The target is a PAAR domain-containing protein.

Target sequence: MAGIARVNVDSAGGVITGALAPKVRVNGAPIAVVGATVAPHGQYQHAAPVMVQGSSKVRAGGLPVCRAGDEASCGHVASGSDTVSAA

Starting binder, a nanobody (VHH) numbered sequentially along its chain: EVQLLESGGGEVQPGGSLRLSCAASGFIPDELLTSWYRQAPGKQREWVSTIYTNGNTHYAESVKGRFTISRDNAKNTLYLQMSSLRAEDTAVYYCARLLRKSPRSPDKYEPVWGQGTLVTVKP

Predicted complex (target, then binder):
């Protein structure tokens, strides 16, 4: 179980910005799912990162839900909710 | 290896239309989703549209009603039909596919990006 990552709240090196499942909300913010854009925070793999790891069990909008510790394409890991978790 | 090549970009007047194509070379057996993103000069790359393997589509609010994503599985090609184009749509458009990274890591994916195609909507 790990806290669910949220758009415009959590970060993976940069703030998670893309809301690909905008109707599903956690703590008032859109849920982060695999494919969500992450704000640029450097060159090369850090210039246009996206979330690339998520739950194999829980989906939102048909996409795997991202949690605290899930990776972005740059190698950074996401933060997540202290109160709402998924497996 | 999988390679993606975007085409169809160019200059267009406001209100005009363009169709972008993204041809994949190689076999892509375990694709989760296929998407278009765009990046205007000096701005962050932003998500535009996604099509799932089951054919369901989603769009960013800024393009709903004007853009249509589709794919041709037999040709391994993704399309973005753009209409009612505005100056704000000027950007390099990228296609991306998120592929399962490894059978041993079923929760991890790898993005494969194209090189991009420039769309310029004249003021």
């Amino acid at each position: 179980m790990a806290g669910i990552a949220r758009v415009n709240v959590d970060s993976a090196g940069g703030v998670i910005t893309g809301a690909l499942a905008p109707k599903v909300r956690v703590n008032g913010a859109p849920i982060a799912v695999v494919g969500a854009t992450v704000a640029p925070h450097g060159q090369y793999q850090h210039a246009a990162p996206v979330m690339v790891q998520g739950s194999s069990k829980v989906r939102a909008g048909g996409l795997p839900v991202c949690r605290a510790g899930d990776e972005a394409s740059c190698g950074h890991v996401a933060s997540g909710s202290d109160t709402v978790s998924a497996a | 290896e999988v390679q993606l090549l975007e085409s169809g970009g160019g200059e267009v007047q406001p209100g005009g239309s363009l169709r972008l194509s993204c041809a994949a070379s190689g076999f892509i057996p375990d694709e989760l989703l296929t998407s278009w993103y765009r990046q205007a000069p000096g701005k962050q790359r932003e998500w535009v549209s996604t099509i799932y393997t089951n054919g369901n589509t989603h769009y960013a609010e800024s393009v709903k009603g004007r853009f249509t994503i589709s794919r041709d599985n037999a040709k391994n090609t993704l399309y973005l039909q753009m209409s009612s184009l505005r100056a704000e749509d000027t950007a390099v458009y990228y296609c991306a596919r998120l592929l399962r990274k490894s059978p041993r890591s079923p929760d991890k994916y790898e993005p494969v990006w194209g090189q991009g195609t420039l769309v310029t909507v004249k003021p």

All structures and binding outcomes here are computed predictions, and none has been measured.

Round 1 makes the substitution Y109W in the binder's CDR3, where Tyr109 lies against target Val34, Val52 and Pro64 and shares a backbone hydrogen bond with Val52. The change is predicted to be neutral, so the starting design remains the template, the best design so far. Tryptophan keeps the bond and both valine contacts, which may be enough to do without Pro64.

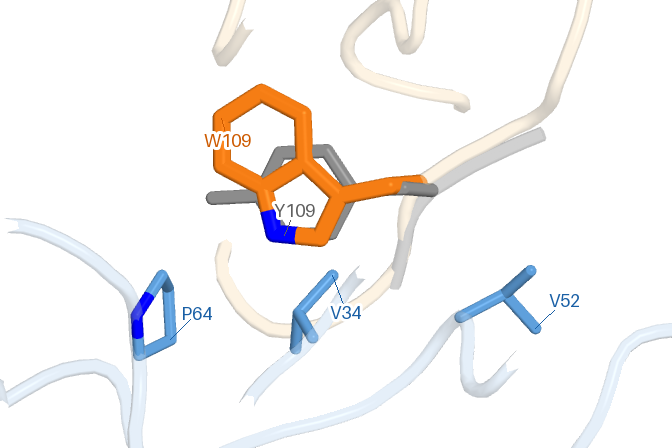
Y109W beside target Val34, Val52 and Pro64, with the old side chain gray, the new one orange and target residues blue. In every panel, a dashed line is a polar contact in that particular model; the text follows the consensus of the predictions, so the two can differ.

Round 2 combines L32F and L33G in CDR1. Binder Leu32 rests on target Pro64, and Leu33 on target Leu63. The pair scores far below the template, and no reliable binding pose emerges. A bulky ring could crowd this hydrophobic patch, and glycine could leave a gap or loosen the loop, but the two effects cannot be separated.

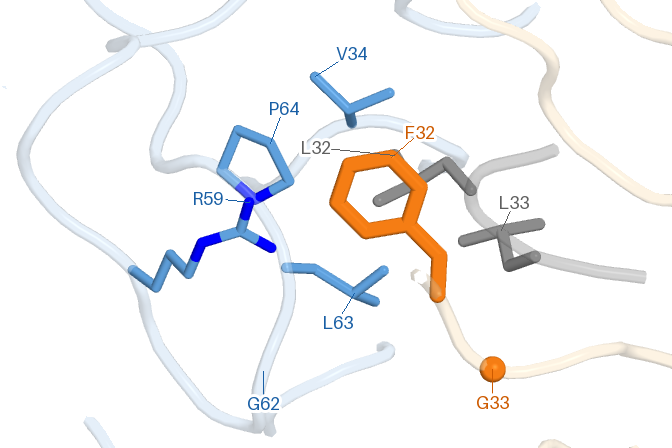
L32F and L33G near target Val34, Arg59, Leu63 and Pro64.

Round 3 introduces D107S and K108D in CDR3. Both original residues touch target Gln53; Asp107 hydrogen-bonds to it and to the target Gly54 backbone, while Lys108 forms a salt bridge with target Glu71. Together the substitutions are predicted to impair binding. Ser107 now contacts target Gly54 and Ser56, and Asp108 takes over the bond to Gln53. The salt bridge is gone, and a negative charge near Glu71 may be unfavorable, though either substitution could be responsible.

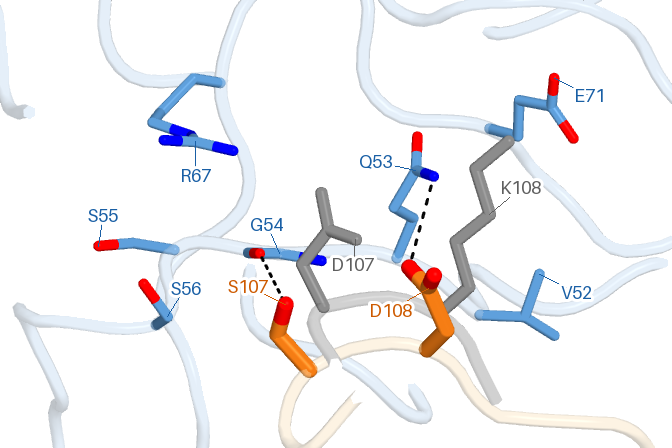
D107S and K108D with target Gln53, Gly54, Ser56 and Glu71.

Round 4 tries Y109D, replacing the binder ring that covers target Val34, Val52 and Pro64. By the model, this variant is far less likely to bind. It cannot be placed on the target with confidence, probably because a short, charged side chain covers little of the nonpolar surface and is costly to remove from water.

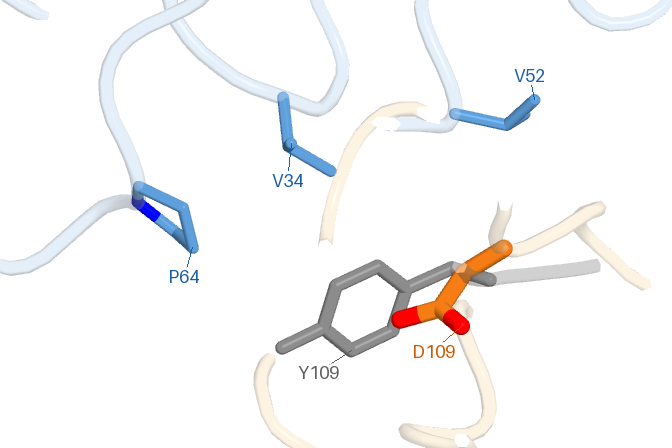
Y109D laid onto the template's pose, with target Val34, Val52 and Pro64.

In round 5, K108N alters only the binder lysine that touches target Gln53 and pairs with Glu71. The variant scores below the template. Asn108 merely grazes target Val52 and Gln53, and binder Asp107 loses its hold on Gln53, suggesting that this stretch of the loop sits less snugly.

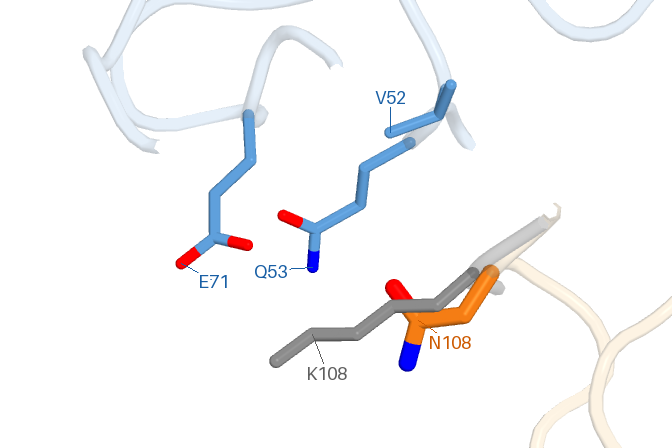
K108N beside target Val52, Gln53 and Glu71.

Round 6 tests K108T at the same site next to target Gln53 and Glu71. The predicted effect is neutral, and the template keeps lysine. Thr108 hydrogen-bonds to Gln53, while binder Asp107 trades that residue for a bond to target Ser56. The salt bridge thus appears dispensable, perhaps because these new bonds compensate in a way the asparagine variant does not.

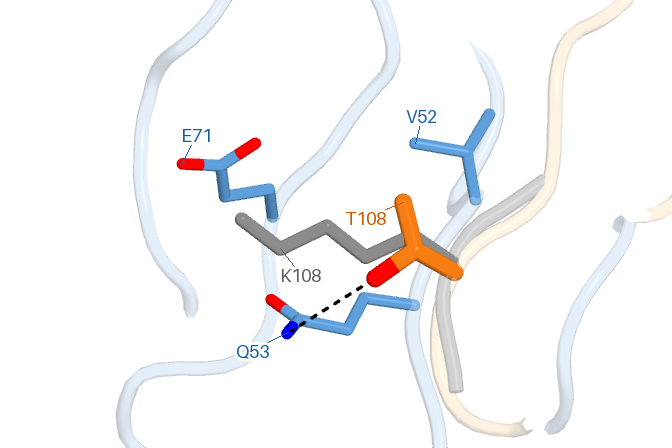
K108T beside target Val52, Gln53 and Glu71.

Round 7 returns to the binder tyrosine over target Val34, Val52 and Pro64 with Y109I. This is predicted to be strongly deleterious. The model finds no dependable pose, so hydrophobicity alone seems insufficient here: a compact, branched chain may not replace the broad face of a ring.

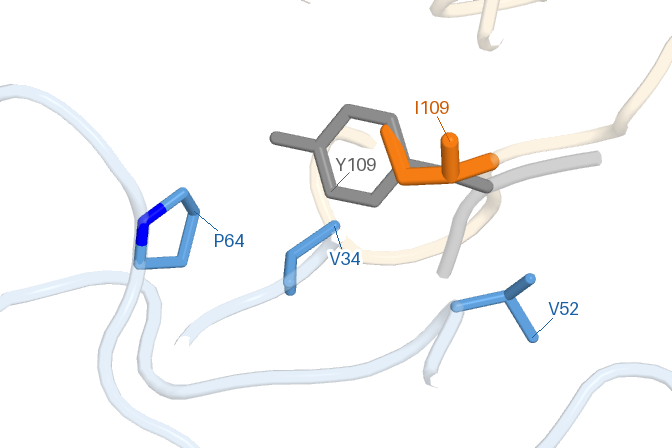
Y109I with target Val34, Val52 and Pro64.

Round 8 pairs L98I with Y109F in CDR3. Binder Leu98 touches target Val34, part of the patch under Tyr109. The variant scores level with the template and is not adopted. Phe109 reproduces the tyrosine's contacts, implying that the hydroxyl is unnecessary. Ile98 only brushes target Val34 and Gly35, and binder Lys108 loses its salt bridge, at no evident net cost.

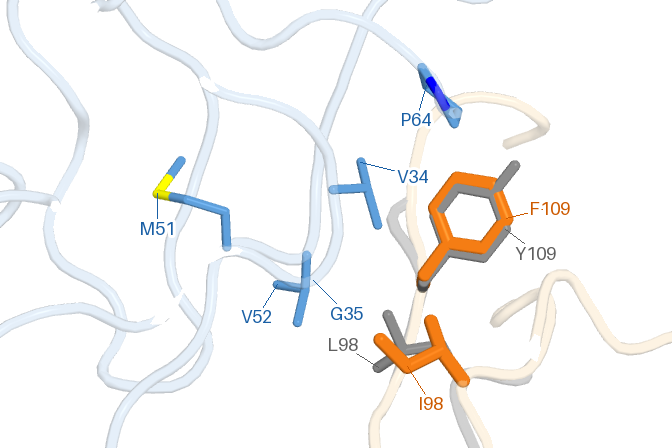
L98I and Y109F near target Val34, Gly35, Val52 and Pro64.

Round 9 applies L98H to that same binder leucine against target Val34. The substitution is predicted to impair binding severely, and the complex has no trustworthy arrangement. Since isoleucine is tolerated alongside Y109F, histidine's polarity or rigid shape is the likely difficulty.

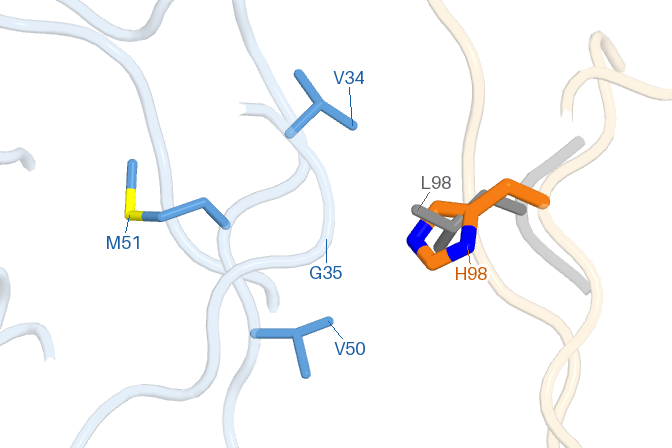
L98H laid onto the template's pose, with target Val34, Gly35, Val50 and Met51.

Round 10 moves to CDR2 with Y52K. Binder Tyr52 lies against target Gly61 and Leu63 and hydrogen-bonds to the Gly61 backbone. The variant scores far above the template and replaces it. Lys52 keeps that bond and the Leu63 contact, and adds a bond to the backbone of target Leu20. Its flexible chain and charged tip plausibly let it bridge carbonyls on two target loops. Wider shifts may also contribute: binder Thr50 and His58 settle against target Leu20, and binder Trp47 takes over target Thr37 from binder Tyr37, which also loses its bond to target Gly35.

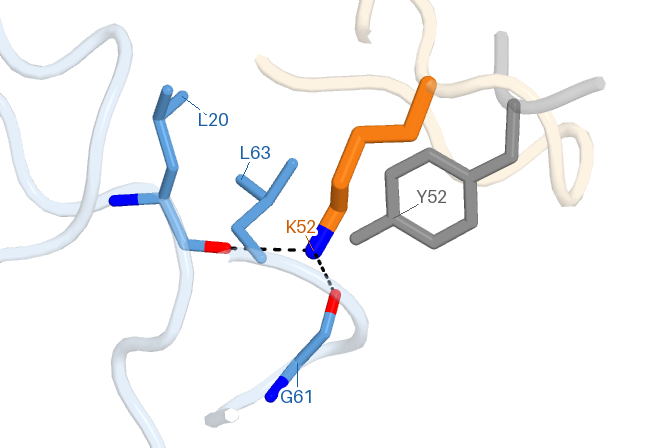
Y52K among target Leu20, Gly61 and Leu63.

Round 11 adds H58W to the Lys52 template, in which CDR2 His58 touches target Leu20 and Pro22. By the model, binding is about as likely as before, and the template stands. Trp58 touches only Leu20, and binder Lys52 loses its bond to that residue. Gains elsewhere, such as binder Leu33 meeting target Gly35, may offset the losses.

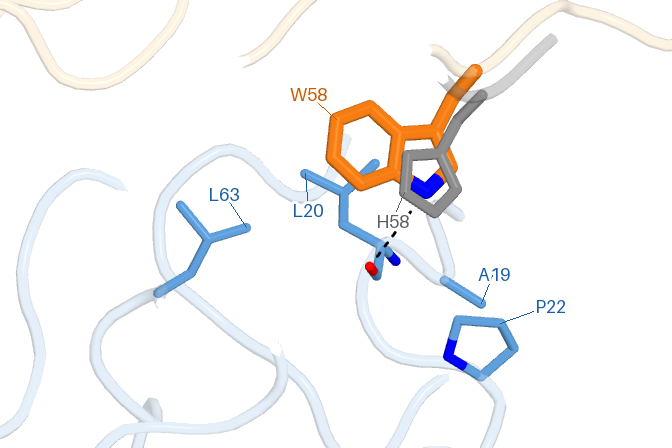
H58W with target Ala19, Leu20, Pro22 and Leu63.

Round 12 combines H58F, at the histidine on target Leu20 and Pro22, with Y109W, at the tyrosine on target Val34, Val52 and Pro64. The pair is predicted to be beneficial, and both join Lys52 in the template. Each new ring keeps its predecessor's partners, and binder Pro106 now reaches target Ser56. Phenylalanine may suit its nonpolar neighbors better than histidine does. However, Y109W was neutral only on an earlier template, so neither substitution can take sole credit.

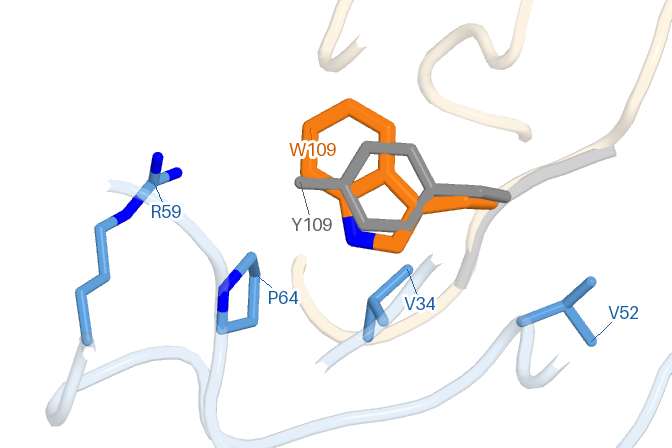
Y109W in round 12, with target Val34, Val52 and Pro64.

Round 13 makes D107Y, changing the binder aspartate that hydrogen-bonds to target Gln53 and, through its backbone, to Gly54. The model rates this variant less likely to bind. Tyr107 preserves the backbone bond and still leans on Gln53 but no longer hydrogen-bonds to it, which suggests that extra bulk does not replace a well-placed polar group.

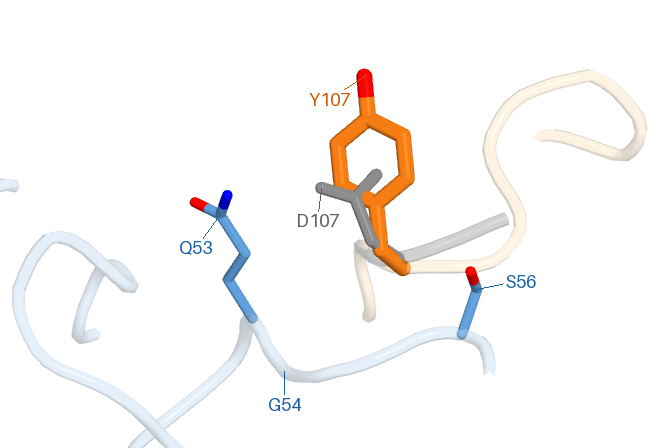
D107Y beside target Gln53, Gly54 and Ser56.

Round 14 tries L33I, where the binder's leucine meets target Leu63. The variant scores about the same as the template and is not carried forward. Ile33 keeps that contact and also touches target Gly35, so either aliphatic shape seems to fit.

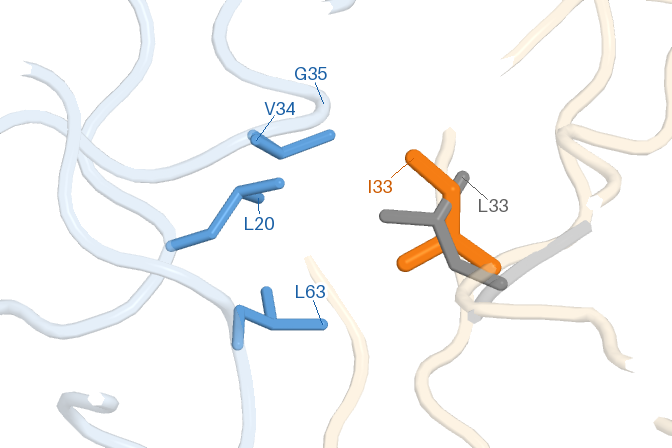
L33I with target Leu20, Val34, Gly35 and Leu63.

Round 15 brings P106M and D107P together. Binder Pro106 rests on target Ser56, and Asp107 bonds to target Gln53 and Gly54. The combination is predicted to be highly deleterious. Met106 makes no lasting contact, Pro107 touches only Ser56, and binder Lys108 leaves Gln53, although it regains a salt bridge to target Glu71 that the template now lacks. Proline has no amide hydrogen to donate, which could explain the lost Gly54 bond, but moving a proline may also reshape the whole loop.

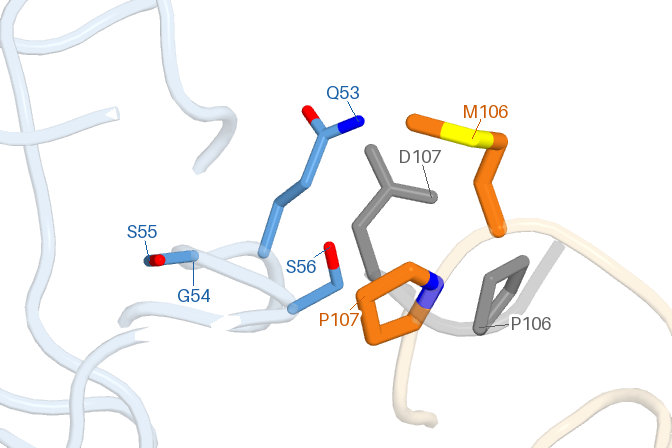
P106M and D107P along target Gln53, Gly54, Ser55 and Ser56.

Round 16 couples L32W with P111V. In the current template, binder Leu32 nestles among target Val34, Leu63 and Pro64, while CDR3 Pro111 just skims target Val52. The result scores far below the template. Trp32 has no stable target contact, Val111 makes only glancing ones, and binder Asp107 lets go of target Gln53. A new salt bridge from binder Glu31 to target Arg59 does not rescue it. As in round 2, a ring at position 32 may be too large, but again it is not tested alone.

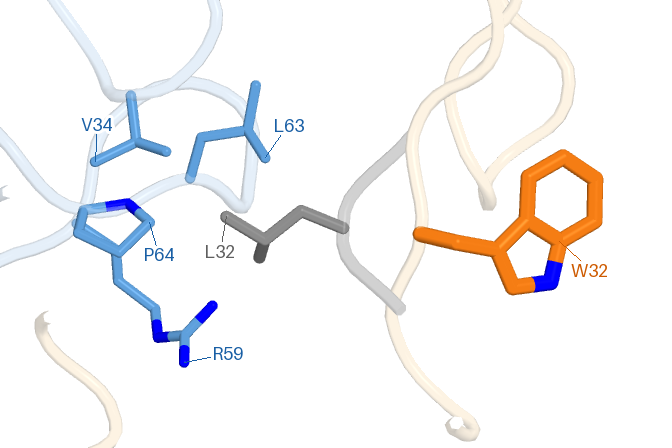
L32W near target Val34, Arg59, Leu63 and Pro64.

Round 17 makes P111L by itself, at the binder proline that lightly touches target Val52. It is predicted to improve binding and enters the template. Leu111 sits against target Val50, probably because its longer side chain spans a gap that proline and valine leave partly open.

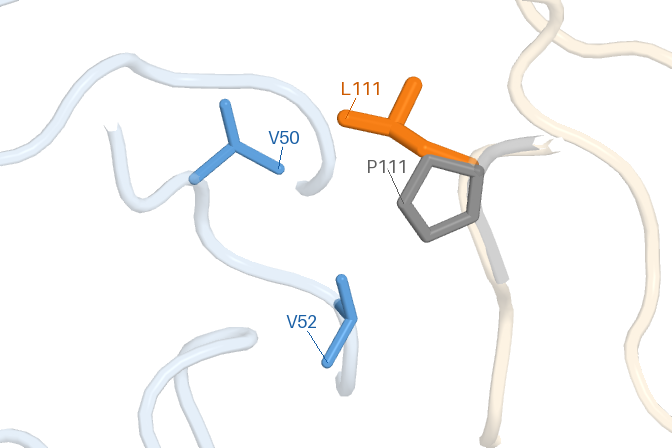
P111L beside target Val50 and Val52.

The best design overall carries Y52K, H58F, Y109W and P111L, and by the model it is far more likely to bind than the starting nanobody.

Final sequence: EVQLLESGGGEVQPGGSLRLSCAASGFIPDELLTSWYRQAPGKQREWVSTIKTNGNTFYAESVKGRFTISRDNAKNTLYLQMSSLRAEDTAVYYCARLLRKSPRSPDKWELVWGQGTLVTVKP

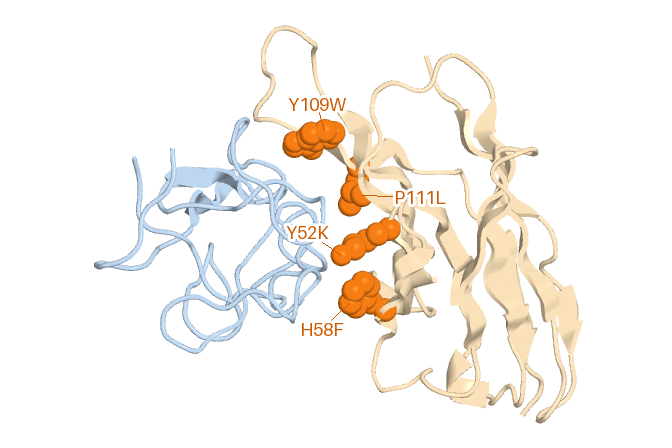
The final complex, with the target pale blue, the binder pale orange and side chains that differ from the start as orange spheres.

The predictions favor a binder that covers the target's nonpolar loop residues while hydrogen-bonding to nearby backbone. Binder position 109 needs an aromatic ring over target Val34, Val52 and Pro64, and tyrosine, phenylalanine and tryptophan all serve. Leucines suit binder positions 32, 33 and 98 around target Val34 and Leu63, with isoleucine tolerated at 33 and apparently at 98. Lysine at binder position 52, linking the backbones of target Leu20 and Gly61, gives the largest predicted gain. Binder Leu111 adds packing against target Val50, and Phe58, over target Leu20 and Pro22, is favored together with Trp109. Binder Asp107 is best kept for its bonds to target Gln53 and Gly54, while position 108 accepts lysine or threonine.

On the binder, the predictions argue against aspartate or isoleucine at 109, histidine at 98, tyrosine at 107 and asparagine at 108. Evidence from paired substitutions alone also cautions against large rings at 32, glycine at 33, Ser107 with Asp108, and shifting the proline from 106 to 107.